Side-chain changes in a nanobody designed against ribosomal protein eS19

Target, small ribosomal subunit protein eS19 of Aeropyrum pernix: MVNALEVPADLLIRRVARKLKEKYPQVKPPAWAYFAKTGPHKERPPTDRDWWYVRAASILRKLYKSPEPIGIETFRTIYGGRQNRGSAPEHFRKAGGSVPRKILQQLEEAGLVVKVPGRGRTISPAGRSLLDTTAREIMEELVKTRPELERYL

Starting binder, a 123-residue nanobody: QVQLQESGGGLVQPGGSLRLSCAASGFIFEFYSMGWVRQAPGEGREWVSAITSSDGSAYYADSVKGRFTIARDNVKNTLYLLMDSLKSDDTAVYYCARAEDVYVFSVDEYDYWGQGTQVTVSS

Computed backbone of the complex, before any changes:
């Protein structure tokens, strides 16, 4: 049985983002998200309009990888703080700091993340299942065009 | 063992061109997004470009957009950076790196690095 870490991260994140958008009404960009910077390098990814869901899927995968709960300040460092590499417009500054917090709240409301008091958040069994099921779907598709990958199933 | 080996650096005059290559082994190359990062003398590392595993989308730092082209060959497990219209500001060691996350353009999101290849642009 393939797990979430045994498939390409970008395929997993994009597929989970689509599932979050389509099947998890709790995961929705708030109005102020339109002011948030989508990336520190002004990159033009194919998912710019869906960046909120991509960020949510990315956060969920990081929680999946972590053996310990992760605090919100860690995510602020990864996505919104020092890693933005310079000046953001002042209104982006506020949104950048709030994005991980709001996404974690939404993932918790969706049952995909569990808050551990005093420690941070960790992935729930439902969240783990979402990622592992999505990974299995991806590998089954890859095997159809790449039969040598069947040994990883 | 993940291994990344860059080549193709050298000395070039301003306006010149170079092609960097990065031979990858020890992992399923096409499963990973790949990137180029550079470090000028006395400077921090600067993200230059990335190419995704899923659809091959390419992304560039503003400082190199329109001049550099990233490409990958999943049959040969090789990453390329075609550098045109080189400027003195492009002088740096260029590292090939493997990415763990599609959304992050920070140097911190690359988990394995090559040894680097020197590019020097001087008159």
């Amino acid at each position: 049985m393939v797990n979430a870490l045994e498939v390409p991260a970008d395929l997993l994140i994009r597929r989970v983002a689509r599932k979050l958008k389509e099947k998890y009404p709790q995961v929705k960009p708030p109005a102020w998200a339109y002011f948030a910077k989508t990336g520190p390098h002004k990159e033009r990814p194919p998912t710019d309009r869906d960046w909120w869901y991509v960020r949510a899927a990315s956060i969920l995968r990081k929680l999946y990888k972590s053996p310990e709960p992760i605090g919100i300040e860690t995510f602020r460092t990864i996505y919104g703080g020092r890693q933005n590499r310079g000046s953001a417009p002042e209104h982006f500054r506020k949104a950048g700091g709030s994005v991980p917090r709001k996404i974690l709240q939404q993932l918790e409301e969706a049952g995909l993340v569990v808050k551990v008091p005093g420690r941070g958040r960790t992935i729930s069994p439902a969240g783990r299942s979402l990622l592992d099921t999505t990974a299995r779907e991806i590998m089954e598709e890859l095997v159809k065009t790449r039969p040598e990958l069947e040994r990883y199933l | 063992q993940v291994q990344l080996q860059e080549s193709g650096g050298g000395l070039v005059q301003p306006g010149g061109s170079l092609r960097l290559s990065c031979a990858a082994s020890g992992f399923i190359f096409e499963f990973y997004s790949m990137g180029w990062v550079r470090q000028a003398p006395g400077e921090g590392r600067e993200w230059v470009s990335a190419i995704t595993s899923s659809d091959g989308s390419a992304y560039y730092a503003d400082s190199v957009k329109g001049r550099f082209t990233i490409a990958r060959d999943n049959v040969k497990n090789t990453l390329y950076l075609l550098m045109d219209s080189l400027k003195s500001d492009d002088t740096a060691v260029y590292y090939c790196a493997r990415a763990e996350d599609v959304y992050v353009f920070s140097v911190d999101e690359y988990d394995y690095w090559g040894q680097g290849t020197q590019v020097t642009v001087s008159s």

The target site includes a helix bearing Asp10, Leu11 and Arg14, a basic helix running through Arg55, Arg61, Lys62 and Lys65, the His41–Pro45 loop, and surfaces around Tyr79 and Leu149. Numbering is sequential along each chain and follows no antibody scheme. All structures are predicted, and each effect comes from comparing modelled interfaces rather than from measurement.

The first mutant carries I28L in CDR1. The starting binder has no reliable placement, so Ile28 has no assignable contacts. In the prediction, I28L appears to improve binding, and it becomes the working design, the best so far. Leu28 rests against target Leu149 and Tyr152, whose hydrophobic surface may suit a side chain that branches farther from the backbone.

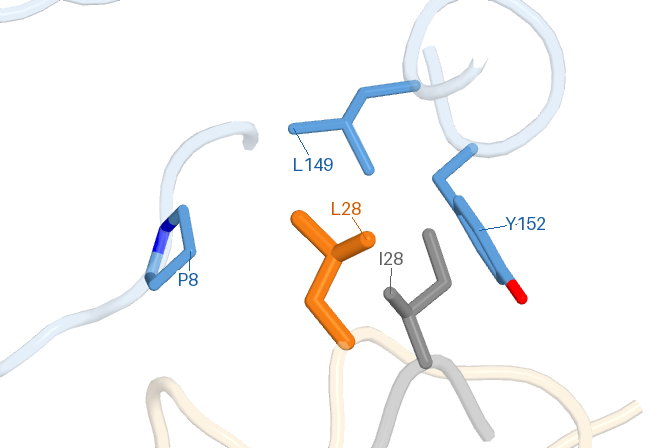
I28L beside target Pro8, Leu149 and Tyr152, with the old side chain gray, the new one orange and target residues blue. These views use one predicted model apiece and draw its polar contacts as dashes; some don't hold up in repeat predictions, and the text doesn't count them.

L28I with Y103F reverses that change and removes the hydroxyl of CDR3 Tyr103, which touches target Tyr79 and hydrogen-bonds to its backbone. The pair is predicted to impair binding greatly and is dropped. No dependable pose remains, which restoring Ile28 might explain by itself.

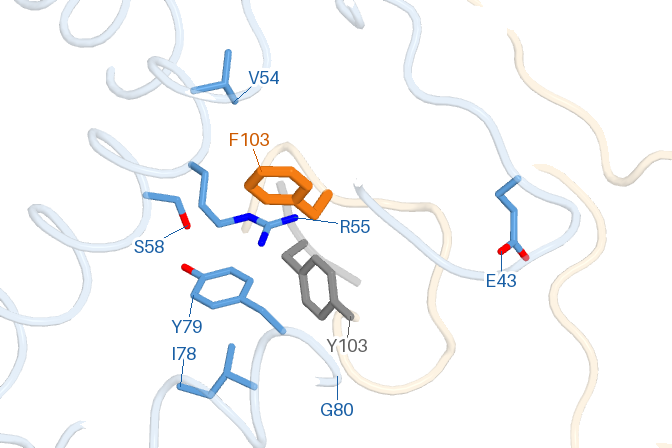
Y103F near target Arg55, Ser58 and Tyr79.

V102Y and F105H alter CDR3, where Val102 touches target Asp10 and Ile13, and Phe105 touches target Glu43. The modelled variant probably binds about as strongly and is not kept. In a shifted pose, Tyr102 adds target Arg14 and Val54, and His105 meets target Pro45. Lost CDR1 packing on target Pro8 and Leu11 may offset these gains.

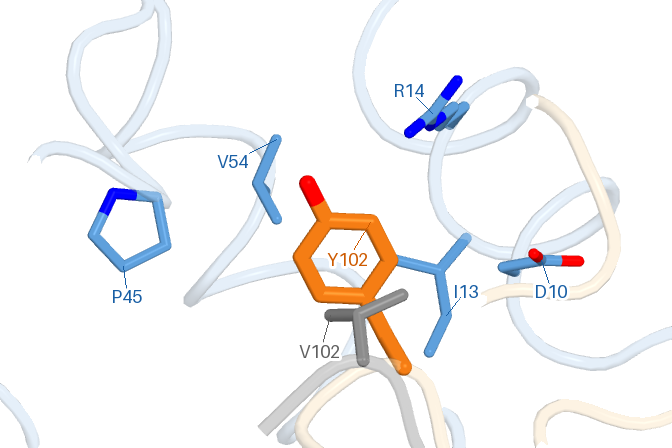
V102Y near target Asp10, Ile13, Arg14 and Val54.

L28I with Y103G changes the leucine lying on target Leu149 and Tyr152 and removes the ring lying on target Tyr79. For this binder, the pair severely hinders predicted binding. The nanobody again cannot be placed reliably, and the glycine's effect is inseparable from the reversion's.

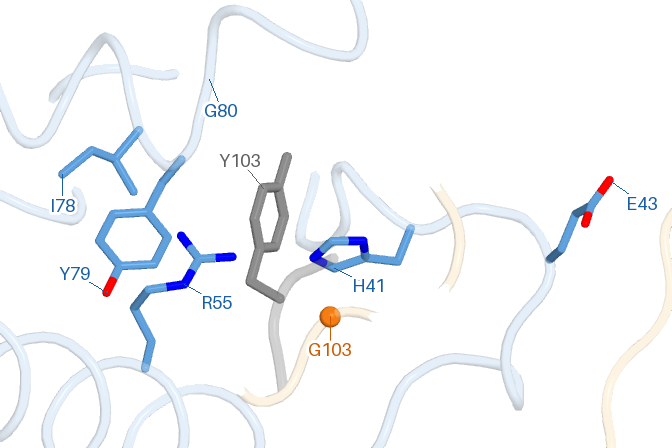
Y103G near target Arg55, Ile78 and Tyr79.

L28I with E100D alters the same leucine and shortens CDR3 Glu100, which forms salt bridges with target Arg61 and Lys65. Interaction is expected to be slightly favoured, and this mutant becomes the working design. Ile28 touches target Tyr152, while Asp100 keeps both bridges. The pose shifts, adding hydrogen bonds from binder Ser54 to target Asp10 and from binder Tyr103 to target Arg55. Only E100D now differs from the start, so the shorter acid plausibly seats CDR3 better on the basic helix.

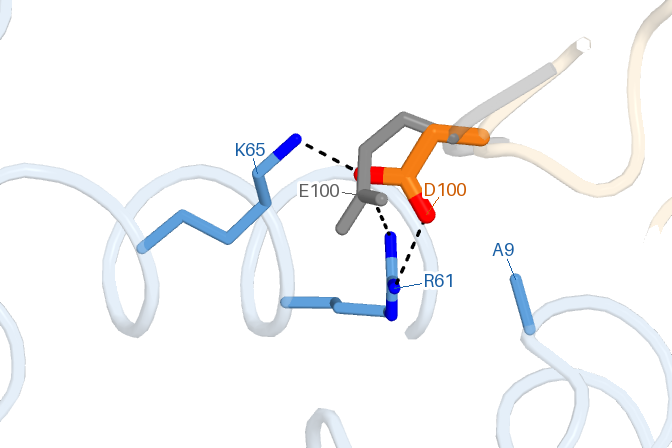
E100D near target Ala9, Arg61 and Lys65.

Y32W and Y103D replace a CDR1 tyrosine that grazes target Leu5 and the CDR3 tyrosine against target Arg55 and Tyr79. Compared with the working design, this binder shows essentially no change in predicted affinity and is set aside. Trp32 covers target Val7 to Ala9, and Asp103 forms a salt bridge with target Arg55. The pose shifts and loses CDR2 hydrogen bonds to target Asp10, perhaps cancelling the benefit.

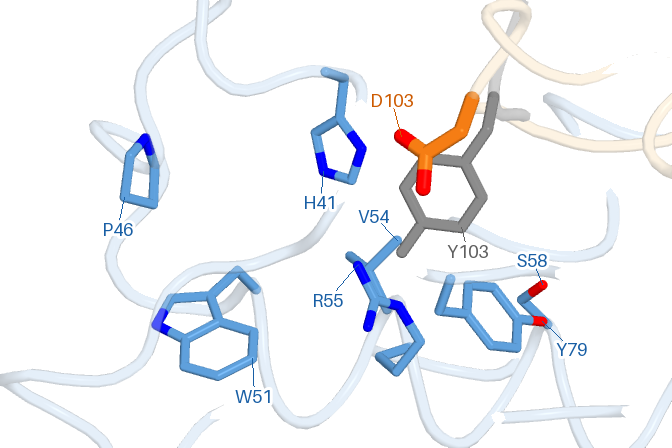
Y103D near target His41, Arg55 and Tyr79.

Y59D replaces a CDR2 tyrosine that only brushes target Arg44. It appears to have no real effect on computed binding and is not retained. Asp59 meets target Lys42 without forming a salt bridge, suggesting a peripheral contact of little value.

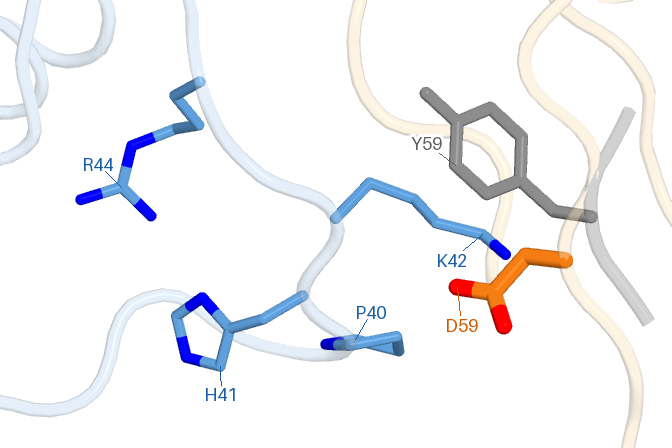
Y59D near target His41, Lys42 and Arg44.

S57T adds a methyl group to a CDR2 serine with no lasting target contact. The change does not noticeably move predicted binding, and Ser57 stays. Thr57 also lacks a steady partner, which probably explains the result.

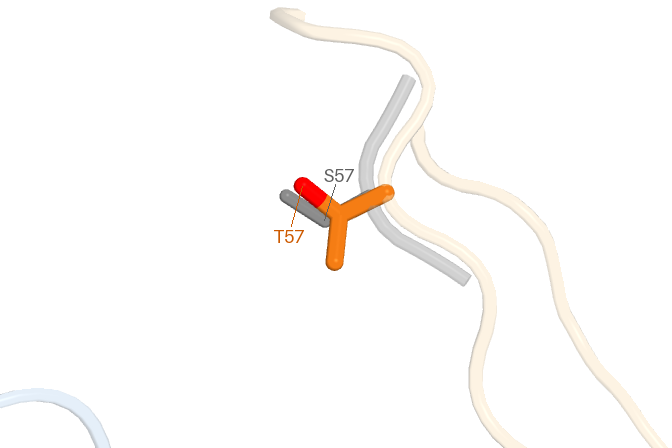
S57T, with no target residue close enough to be drawn.

Y32M and D108L change residues that graze target Leu5 and Thr77, respectively. The variant is predicted to bind about as strongly and is not adopted. Met32 finds no stable partner, and Leu108 lies against target Thr77, apparently too small a gain to matter.

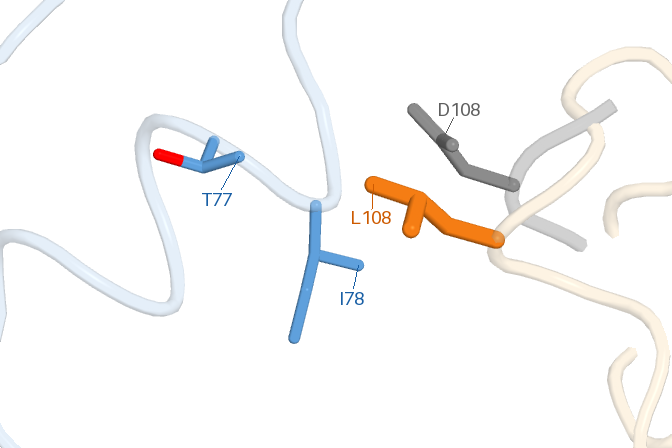
D108L near target Thr77 and Ile78.

I28L and S54T replace the isoleucine on target Tyr152 and the serine hydrogen-bonded to target Asp10. For this binder, the pair greatly helps predicted binding, and both changes join Asp100 in the working design. Leu28 now touches target Leu149, and Thr54 trades the hydrogen bonds for packing on target Arg14. In the shifted pose, binder Phe31 moves from target Leu149 to Leu11, and binder Tyr32 reaches target Pro8. Better nonpolar packing is a likely cause, though neither change can be credited alone.

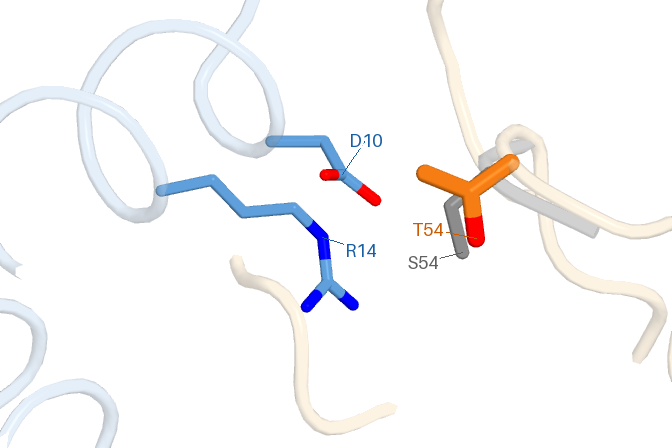
S54T near target Asp10 and Arg14, with the old binder laid onto the new pose.

L28I and D108N alter the leucine on target Leu149 and an aspartate with no steady partner. Under this variant, interaction is expected to be strongly disfavoured. Ile28 moves to target Tyr152, and Asn108 skims target Thr77 and Ile78. Packing on target Pro8, Leu11 and Arg14 disappears, suggesting that the preceding rearrangement is undone.

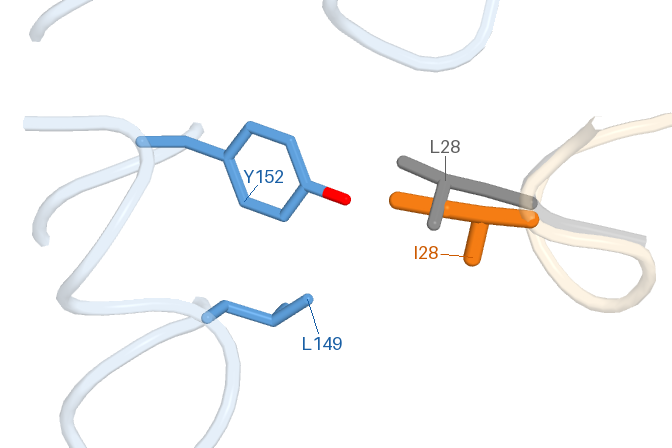
L28I near target Leu149 and Tyr152, with the old binder laid onto the new pose.

L28D and E109M replace that leucine and the CDR3 glutamate that forms a salt bridge with target Lys62. Modelled affinity is about level with that of the working design, which stands. Asp28 pairs with target Arg146, while Met109 lies against target Lys62, Ile78 and Tyr79. One position exchanges packing for a salt bridge and the other does the reverse, so the effects may balance.

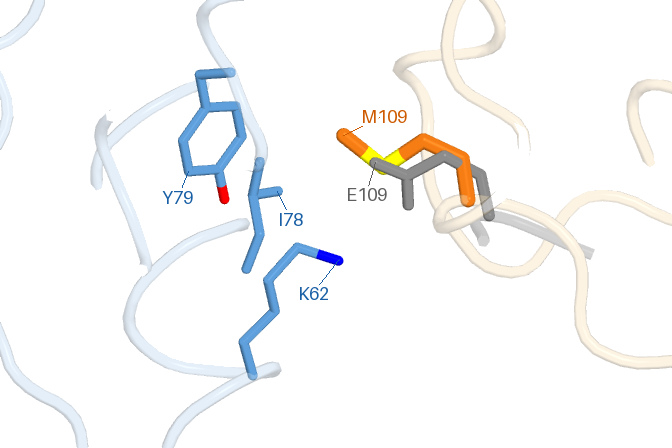
E109M near target Lys62, Ile78 and Tyr79.

F105Y adds a hydroxyl to the ring touching target Glu43. It appears to leave predicted binding much the same and is not carried forward. Tyr105 contacts target Pro40 and His41 and makes a backbone hydrogen bond with target Arg82. Binder Ser53 loses its bond to target Asp10, possibly offsetting this.

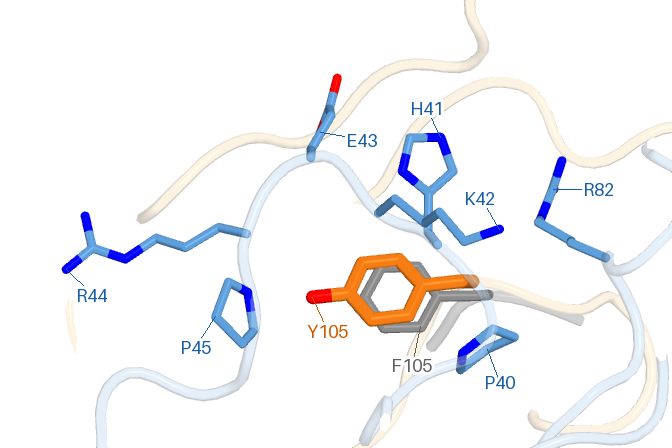
F105Y near target Pro40, His41, Glu43 and Arg82.

L28I with S57T changes the leucine on target Leu149 and the unengaged CDR2 serine. The pair is worth a look because it sharply impairs predicted binding, although S57T alone was neutral earlier. Thr57 remains free and Ile28 touches target Arg146 and Leu149, but the binder loses Phe31 and Thr54 packing on target Leu11 and Arg14, and the Glu109 bridge to target Lys62. Isoleucine is the likelier cause, perhaps by unsettling other contacts.

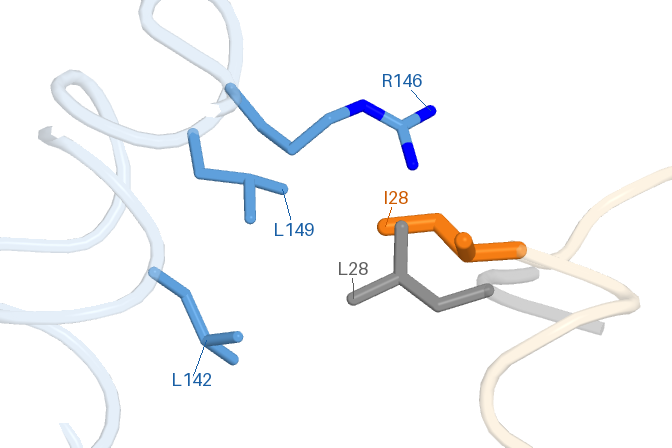
L28I near target Leu142, Arg146 and Leu149.

S53N and D101W replace a serine hydrogen-bonded to target Asp10 and an aspartate that bonds to target Ser58 and pairs with target Lys62. The modelled variant probably binds far less strongly. It has no trustworthy pose. A bulky indole may fit poorly at the acid's polar site, but Asn53 could also contribute.

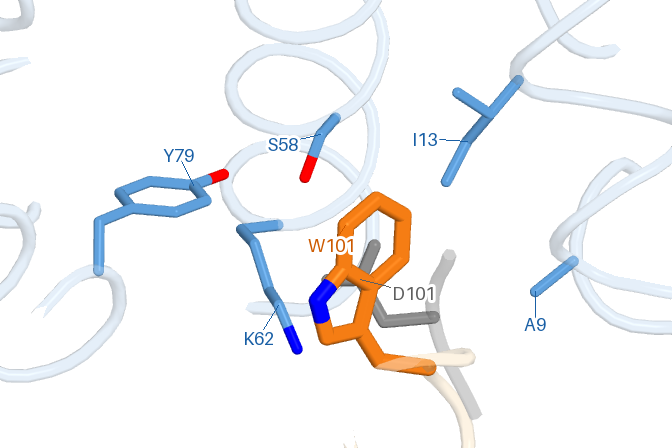
D101W near target Ile13, Ser58, Lys62 and Tyr79.

T54S with S57T takes a methyl group from the threonine on target Arg14 and adds one to the free serine. For this binder, the pair greatly hinders computed binding. Ser54 regains a backbone hydrogen bond with target Asp10 and Thr57 stays unengaged, while CDR1 loses its hold on target Pro8 and Leu11. The Thr54 methyl may therefore help maintain the pose.

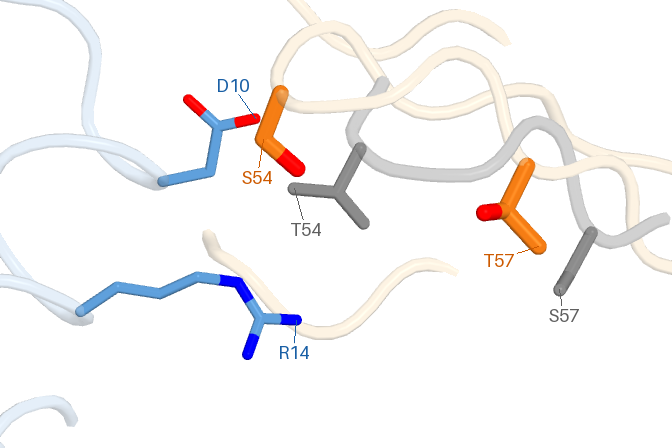
T54S and S57T, with target Asp10 and Arg14.

Y103W enlarges a ring that touches target Pro45, Arg55, Ser58 and Tyr79 and hydrogen-bonds to that arginine. Interaction is expected to be largely unaffected, so Tyr103 stays. In a shifted pose, Trp103 meets target Glu43, Arg44 and Tyr79 and bonds to the backbone of target Ile78, apparently an even exchange.

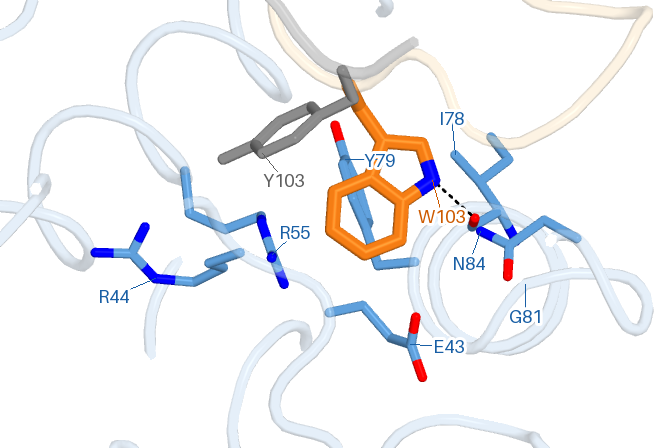
Y103W near target Glu43, Arg44, Ile78 and Tyr79.

L28D with E109W replaces the binder's partners for target Leu149 and Lys62. Compared with the working design, this binder shows a large loss of predicted affinity. Trp109 touches target Lys62, Ile78 and Tyr79, Asp28 only grazes target Leu149, and packing on target Pro8, Leu11 and Arg14 is lost. Only position 109 differs from the neutral L28D and E109M mutant, suggesting that rigid tryptophan disrupts what flexible methionine accommodates.

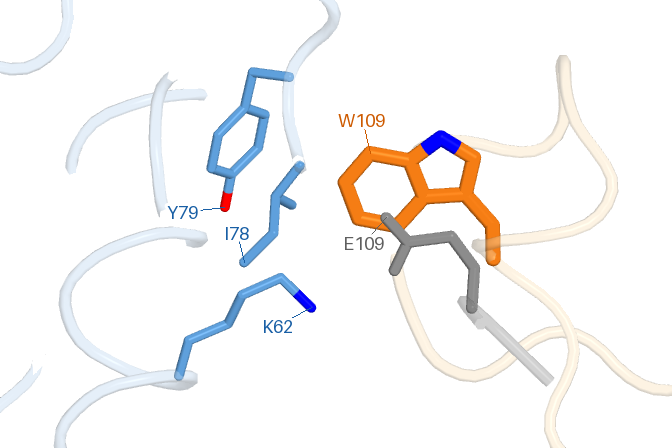
E109W near target Lys62, Ile78 and Tyr79.

D101R reverses the charge of the aspartate engaging target Ser58 and Lys62. It appears to impair predicted binding severely, and Asp101 stays. No reliable placement survives, plausibly because arginine removes the salt bridge and brings a long, positive side chain to a basic helix.

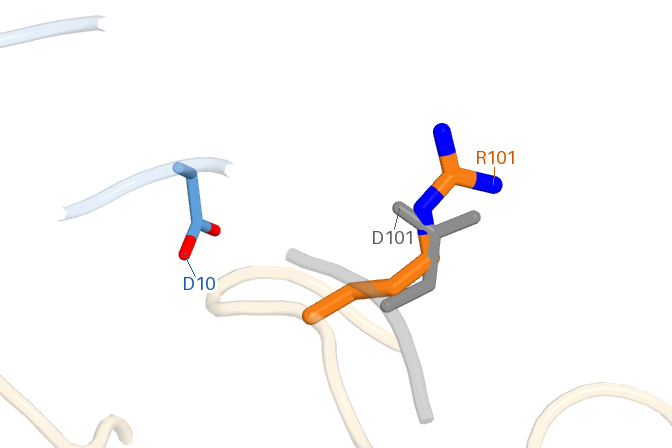
D101R with target Asp10, the old binder laid onto the new pose.

The best design overall carries I28L, S54T and E100D, has a confidently modelled interface, and is predicted to bind far better than the start: QVQLQESGGGLVQPGGSLRLSCAASGFLFEFYSMGWVRQAPGEGREWVSAITSTDGSAYYADSVKGRFTIARDNVKNTLYLLMDSLKSDDTAVYYCARADDVYVFSVDEYDYWGQGTQVTVSS

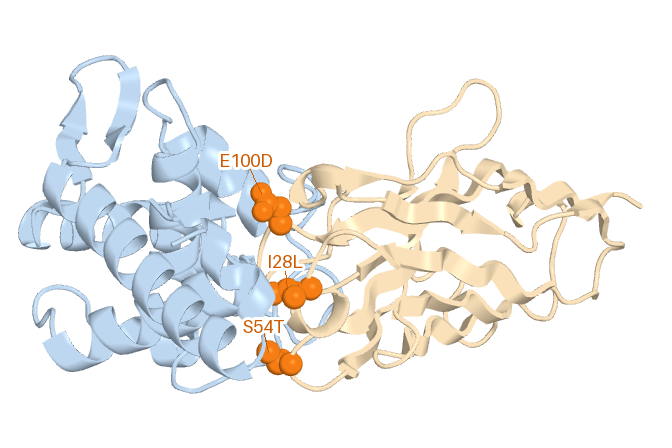
The final complex, with the target pale blue, the binder pale orange and side chains that differ from the start as orange spheres.

The predictions favor an acidic CDR3 against the basic helix: binder Asp100 facing target Arg61 and Lys65, and binder Asp101 facing target Ser58 and Lys62. Binder Glu109 also pairs with that lysine, although methionine is tolerated there alongside Asp28. They also favor Leu28 on target Leu149 together with Thr54 on target Arg14, a combination that seats binder Phe31 and Tyr32 on the patch formed by target Pro8 and Leu11. Binder position 103 accepts tyrosine or tryptophan against target Tyr79, while the changes tried at binder positions 57, 59 and 105 offer no gain. In this final setting, the predictions argue against arginine at 101 and tryptophan at 109 and, on the evidence of paired changes, against tryptophan at 101, isoleucine at 28 and serine at 54.